Q: What is the starting design, and how does it sit on its target, acylphosphatase from Clostridium?

Target: MVRYYIIVDGRVQGVGFRFFCTMTARKYDLTGWVRNMENGMVEMEVQGDDSSITKYIKDIKKGNRFIRVDELYQKKIEILPNERTFTEKY

Starting nanobody: EVKLVESGGGLVQPGGSLRLSCAASGFTFSLAILAWYRQTPGKQRDLVADIALYGSTQYGDSVKGRFTISRDNTKNTVYLQMNSLKPEDTAVYYCTAIIFRGRRLKGRTQSWGQGTQVTVSS

Backbone model:
Amino acid sequence: MVRYYIIVDGRVQGVGFRFFCTMTARKYDLTGWVRNMENGMVEMEVQGDDSSITKYIKDIKKGNRFIRVDELYQKKIEILPNERTFTEKY
Amino acid sequence: EVKLVESGGGLVQPGGSLRLSCAASGFTFSLAILAWYRQTPGKQRDLVADIALYGSTQYGDSVKGRFTISRDNTKNTVYLQMNSLKPEDTAVYYCTAIIFRGRRLKGRTQSWGQGTQVTVSS
Repeated sequence: MVRYYIIVDGRVQGVGFRFFCTMTARKYDLTGWVRNMENGMVEMEVQGDDSSITKYIKDIKKGNRFIRVDELYQKKIEILPNERTFTEKY
Repeated sequence: EVKLVESGGGLVQPGGSLRLSCAASGFTFSLAILAWYRQTPGKQRDLVADIALYGSTQYGDSVKGRFTISRDNTKNTVYLQMNSLKPEDTAVYYCTAIIFRGRRLKGRTQSWGQGTQVTVSS
């Protein structure tokens, strides 16, 4: 069980990226949240099994035909006990 | 100009408490990761605690349960509450910020304060 704070840049706002992150997180049984930053980047926290987070990060870096992730910053942070959902924040 | 100004250091007996403050200016405080590091002579700076934009924290193993990092975005200030102090906590404590500006992560910068001495001694 690990938790990461993540910031991404690229074509990541207004292209369905938060929804993509939410669905991908649920695919791998991850909890956390994702939101748009005022400077055009997207920030998130993801928590779960180590190998599942590795797969999650690989998938979101791929993006899709509308989403382009150019750079990703990640930082390990303390886990939150009893977190059960992955949500979009506004 | 980015400024980080630490205060609150001093001499304290083992078992005592101190609260460090770091007043920040020259950047958008809410777009920064804030952290405290400490350094003893002859050693590299060690992470004490950090706090992300929305308040998620991380602590060094030797300070977990005794130290608490917090931030007040309305005062542009980050704090370190240090309880149950031990002689091993004696160090210069530095405030630092990783500042995210613009649209590109490559444009992020890191700035450091000048440090404040904490001495834990009988």

A: The structures and outcomes here are all computed predictions, with no experiment behind them. Numbering runs sequentially along each chain, not by an antibody scheme.

The nanobody lies across the target's strands. From CDR1, I33 touches target Y5, Y73 and K75. In CDR2, D50 forms a salt bridge with target K75. In CDR3, F100 rests on target I7 and Y73, while L105 nestles into a broad patch around them. Each variant is compared with the parent, the best design so far.

Q: What does Y54D do in CDR2?

A: It is expected to hurt. The tyrosine lies against target W33 and R35. Aspartate touches target Y5 and W33 but brings a negative charge close to E45, which probably repels it.

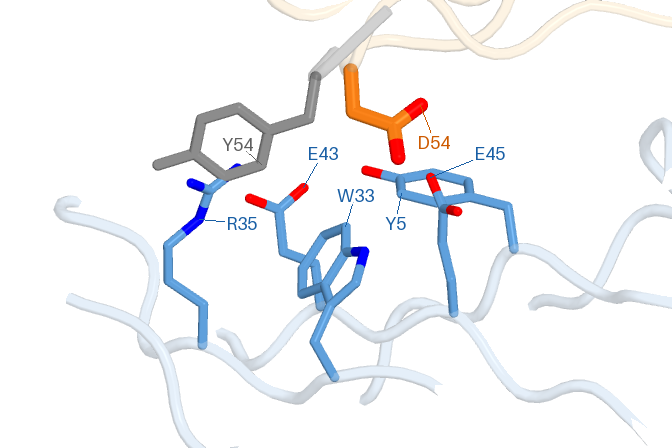
Y54D near target Y5, W33, R35 and E45, with the old side chain gray, the new one orange and target residues blue. In every panel, a dashed line is a polar contact in that particular model; the description keeps to bonds found in a majority of the models.

Q: And Q58H, in the same loop?

A: This too is expected to hurt. Glutamine hydrogen-bonds to the backbone of target K76, whereas histidine leans on I77 and E78. The ring's contacts apparently do not repay the lost bond.

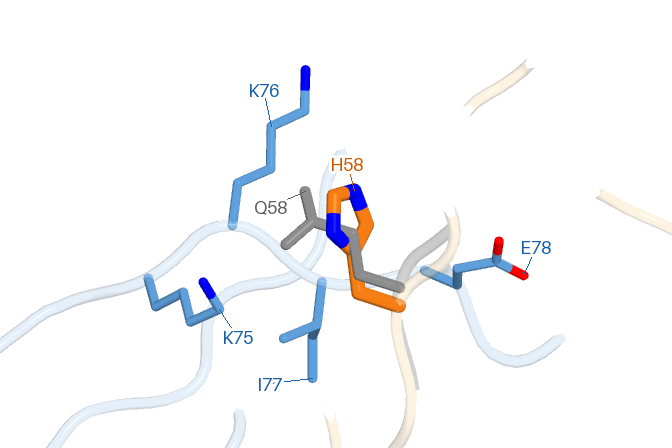
Q58H beside target K76, I77 and E78.

Q: How does I33V+Y54V fare?

A: The pair is expected to hurt badly. Binder V33 keeps target K75 but no longer reaches Y5 or Y73, and binder V54 keeps target W33 but loses R35. Both shorter side chains seem to leave the interface looser, though their effects cannot be separated.

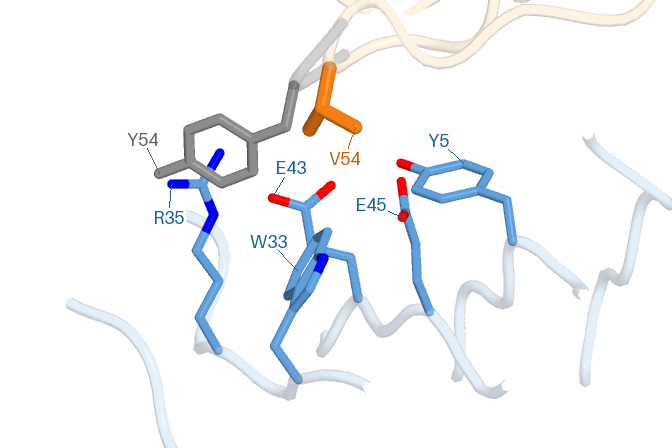
Y54V with target W33, R35 and E45.

Q: What about F100I in CDR3?

A: The prediction is that it hurts. Isoleucine meets target M41 in place of I7 and Y73. Binder G102 also loses its backbone hydrogen bond to target N39, and binder K106 lets go of target E71, suggesting that the flat ring helps position the whole loop.

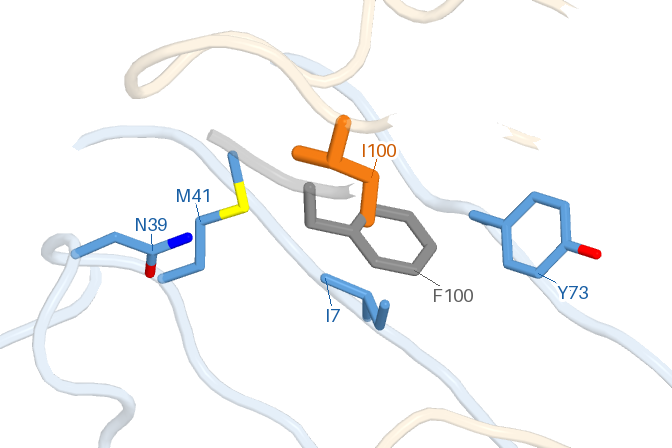
F100I among target I7, N39, M41 and Y73.

Q: What happens with A52S+G102S?

A: Little change is expected, so the parent stays. In CDR2, S52 touches target Y5 as alanine does. In CDR3, S102 keeps the hydrogen bond to target N39, which comes from the binder's backbone and needs no particular side chain.

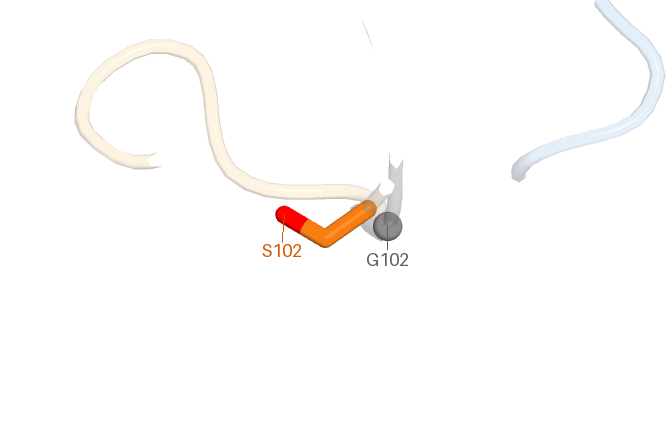
G102S, with no target residue close enough to be drawn.

Q: And I33E?

A: Expect it to hurt a great deal. Isoleucine sits against target Y5, Y73 and K75, but with glutamate the nanobody cannot be placed reliably, so there are no new contacts to read. Burying a charge against aromatic rings is a plausible cost.

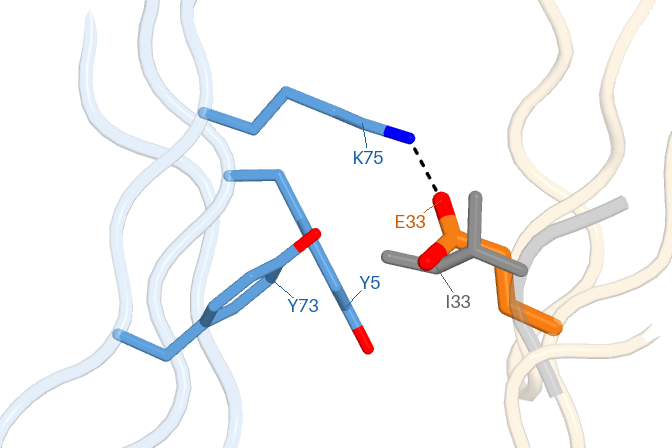
I33E with target Y5, Y73 and K75.

Q: What comes of Q58E+G102P?

A: Together they are expected to hurt. Binder E58 trades the bond to target K76's backbone for a salt bridge with K75, which binder D50 already engages. Binder P102 still bonds to target N39 but may strain the loop. Either mutation could be responsible.

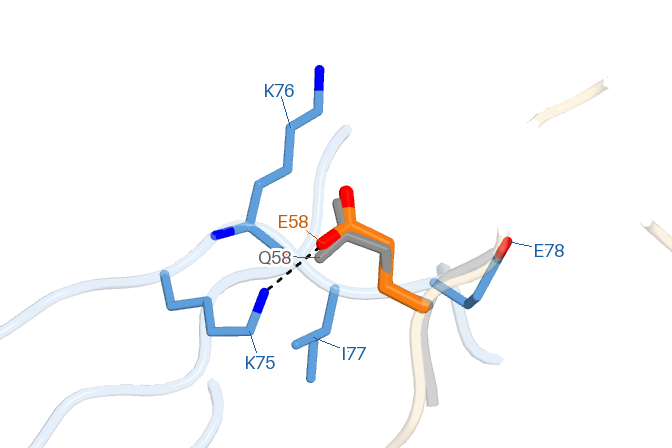
Q58E near target K75, K76, I77 and E78.

Q: How about Y59K in CDR2?

A: It is expected neither to help nor to hurt, and is not kept. Target E78 loses its hydrogen bond with the binder's backbone at 59 and its salt bridge with framework K64. It gains a hydrogen bond from binder T57, which may compensate.

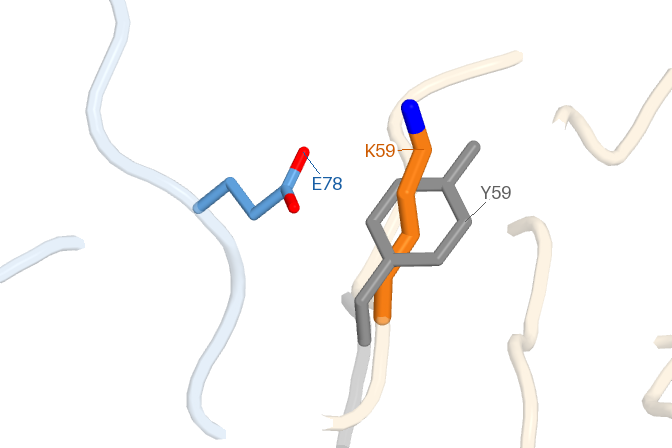
Y59K beside target E78.

Q: What does I33F do?

A: The larger side chain is expected to hurt. Phenylalanine keeps target Y5 and Y73 but loses K75, and binder Q58 no longer bonds to target K76. Shape seems to matter here as well as hydrophobicity.

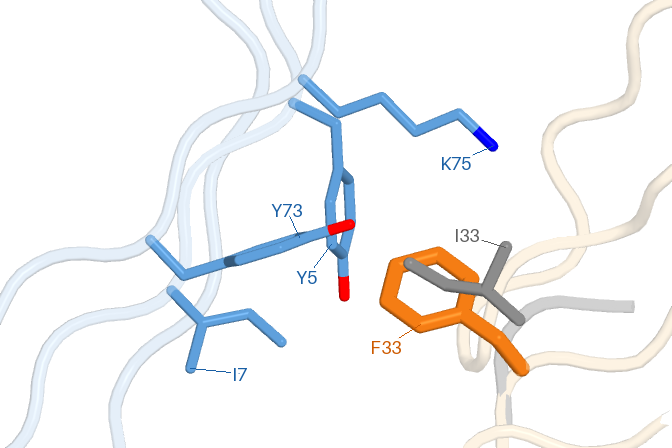
I33F among target Y5, I7, Y73 and K75.

Q: And F100M?

A: It is expected to hurt severely. Methionine only grazes target I7 and M41, giving up the ring's contact with Y73. As with isoleucine, binder G102 loses its bond to target N39, and binder K106 its salt bridge to target E71. A flexible chain appears to be a poor substitute for the ring.

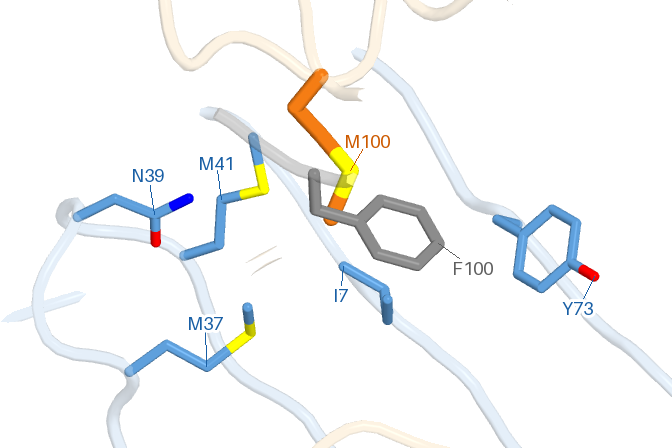
F100M with target I7, N39, M41 and Y73.

Q: What about A52V?

A: This mutation is expected to help, and the variant becomes the parent. Alanine touches only target Y5, while valine also reaches K75. Although binder I33 loses contact with target Y5, the added methyl groups probably fill space that alanine and serine leave open.

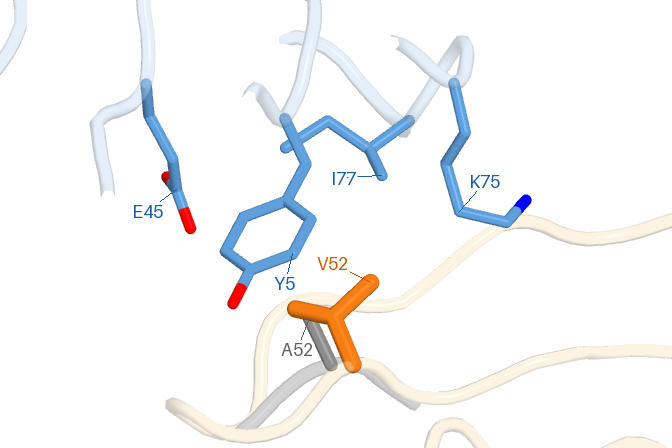
A52V near target Y5, E45, K75 and I77.

Q: How does Q58L+R103T fare?

A: The pair is expected to help, and both join V52 in the parent. Binder L58 gives up the hydrogen bond to target K76 and lies along K76, I77 and E78, while binder S56 gains contact with target I77. In CDR3, position 103 only brushes target D9, N39 and M41 with either side chain. Nonpolar packing by leucine is a plausible explanation, but neither mutation is seen alone.

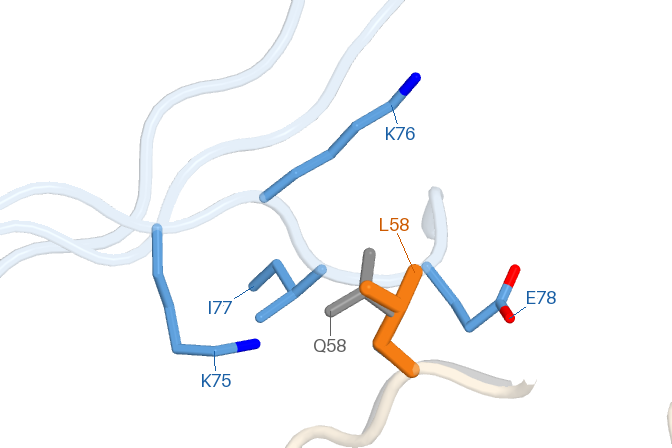
Q58L beside target K76, I77 and E78.

Q: What happens with D50Q+G102E?

A: These are expected to hurt greatly. Binder Q50 still touches target K75 and bonds to K76's backbone, but the salt bridge is gone. Binder E102 keeps its backbone bond to target N39. Elsewhere, binder V52 loses target K75 and binder K106 loses target E71. The missing charge pair may matter, as may the new acid in CDR3.

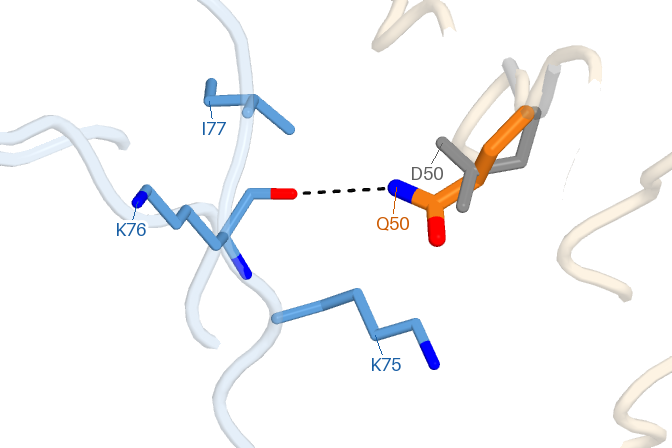
D50Q with target K75, K76 and I77.

Q: And G102H?

A: No real difference is expected, and the parent stands. The backbone bond to target N39 survives the bulkier side chain. Binder K106 loses its salt bridge to target E71, which suggests that this bridge alone counts for little.

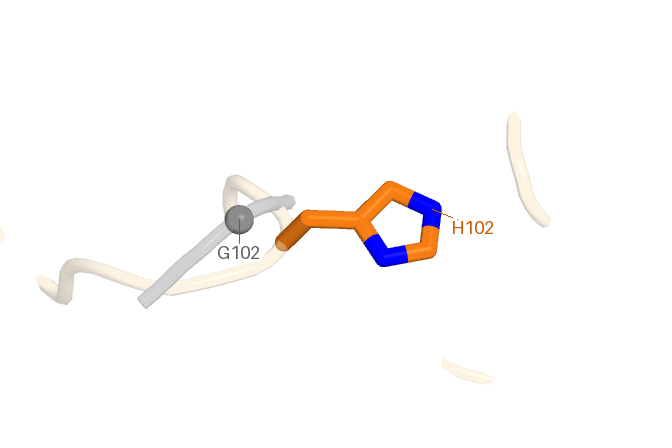
G102H, with no target residue near enough to appear.

Q: What does V52A do?

A: Going back to alanine is expected to hurt, so valine stays. Contact with target Y5 remains but that with K75 disappears, supporting the idea that valine fills a gap between them.

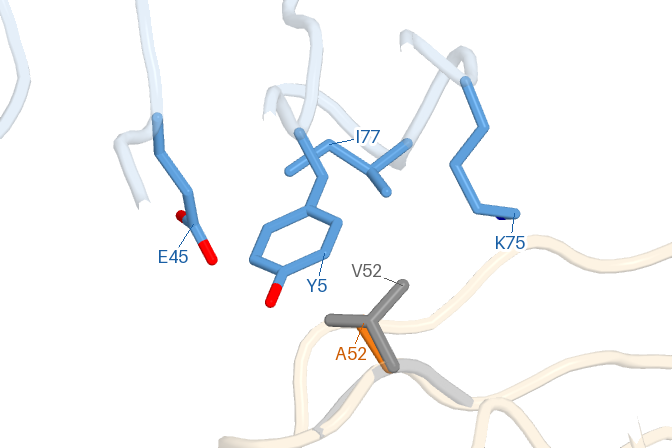
V52A among target Y5, E45, K75 and I77.

Q: How about T103R+R108P, both in CDR3?

A: This variant is expected to hurt considerably. Binder R103 gains a salt bridge with target D9 and a hydrogen bond to G10's backbone, but P108 loses the arginine's contact with target Y73. The backbone bonds from binder G102 and L105 to target N39 and D9 also vanish. Proline may distort the loop, or the new arginine may pull it aside.

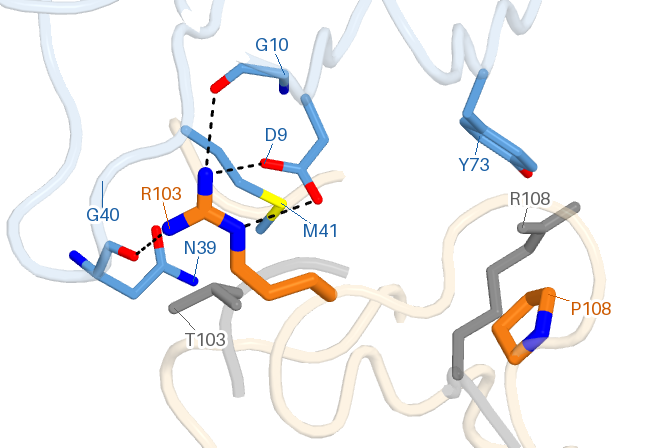
T103R+R108P with target D9, G10, N39 and Y73.

Q: What comes of Y54S?

A: Serine is expected to help, and it is carried forward. It gives up the tyrosine's contacts with target R35 and, in this parent, K89, but keeps W33 and hydrogen-bonds to E45. Binder V52 also reaches target I77. A small, neutral hydrogen-bond donor seems to suit the acidic neighbour that would repel aspartate.

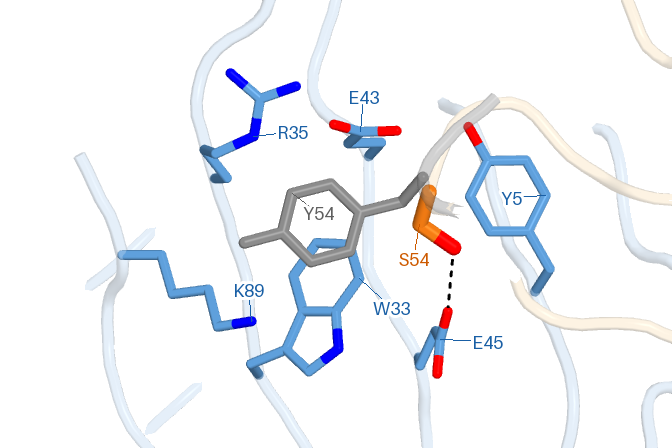
Y54S near target W33, R35, E45 and K89.

Q: Which design is best overall?

A: It is the one carrying A52V+Y54S+Q58L+R103T. Together these mutations are expected to help greatly relative to the start, and the interface is predicted with confidence.

Final nanobody: EVKLVESGGGLVQPGGSLRLSCAASGFTFSLAILAWYRQTPGKQRDLVADIVLSGSTLYGDSVKGRFTISRDNTKNTVYLQMNSLKPEDTAVYYCTAIIFRGTRLKGRTQSWGQGTQVTVSS

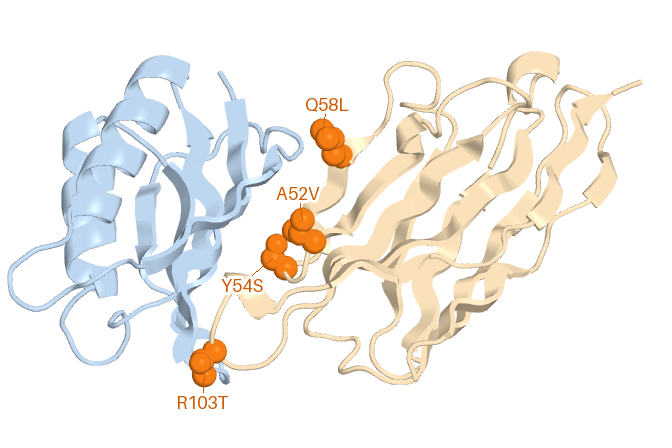
The whole final complex, with the target pale blue, the binder pale orange and side chains that differ from the start as orange spheres.

Q: What does this target want from a binder?

A: The predictions favor well-fitted hydrophobic side chains over the target's strands: isoleucine at binder 33, valine at 52 and an aromatic ring at 100. Binder L105 makes broad contact too, though no variant changes it. Around these, they favor serine at binder 54 to bond with target E45. On the weaker evidence of paired mutations, they also favor binder D50 opposite target K75, and binder L58 together with T103. Binder 59 tolerates lysine, and 102 serine or histidine.

They disfavor charge or extra bulk at binder 33, an acid at 54 and loss of the ring at 100. Variants that break CDR3's backbone bonds to target N39 or D9 are also predicted to fare poorly, even when they gain a salt bridge.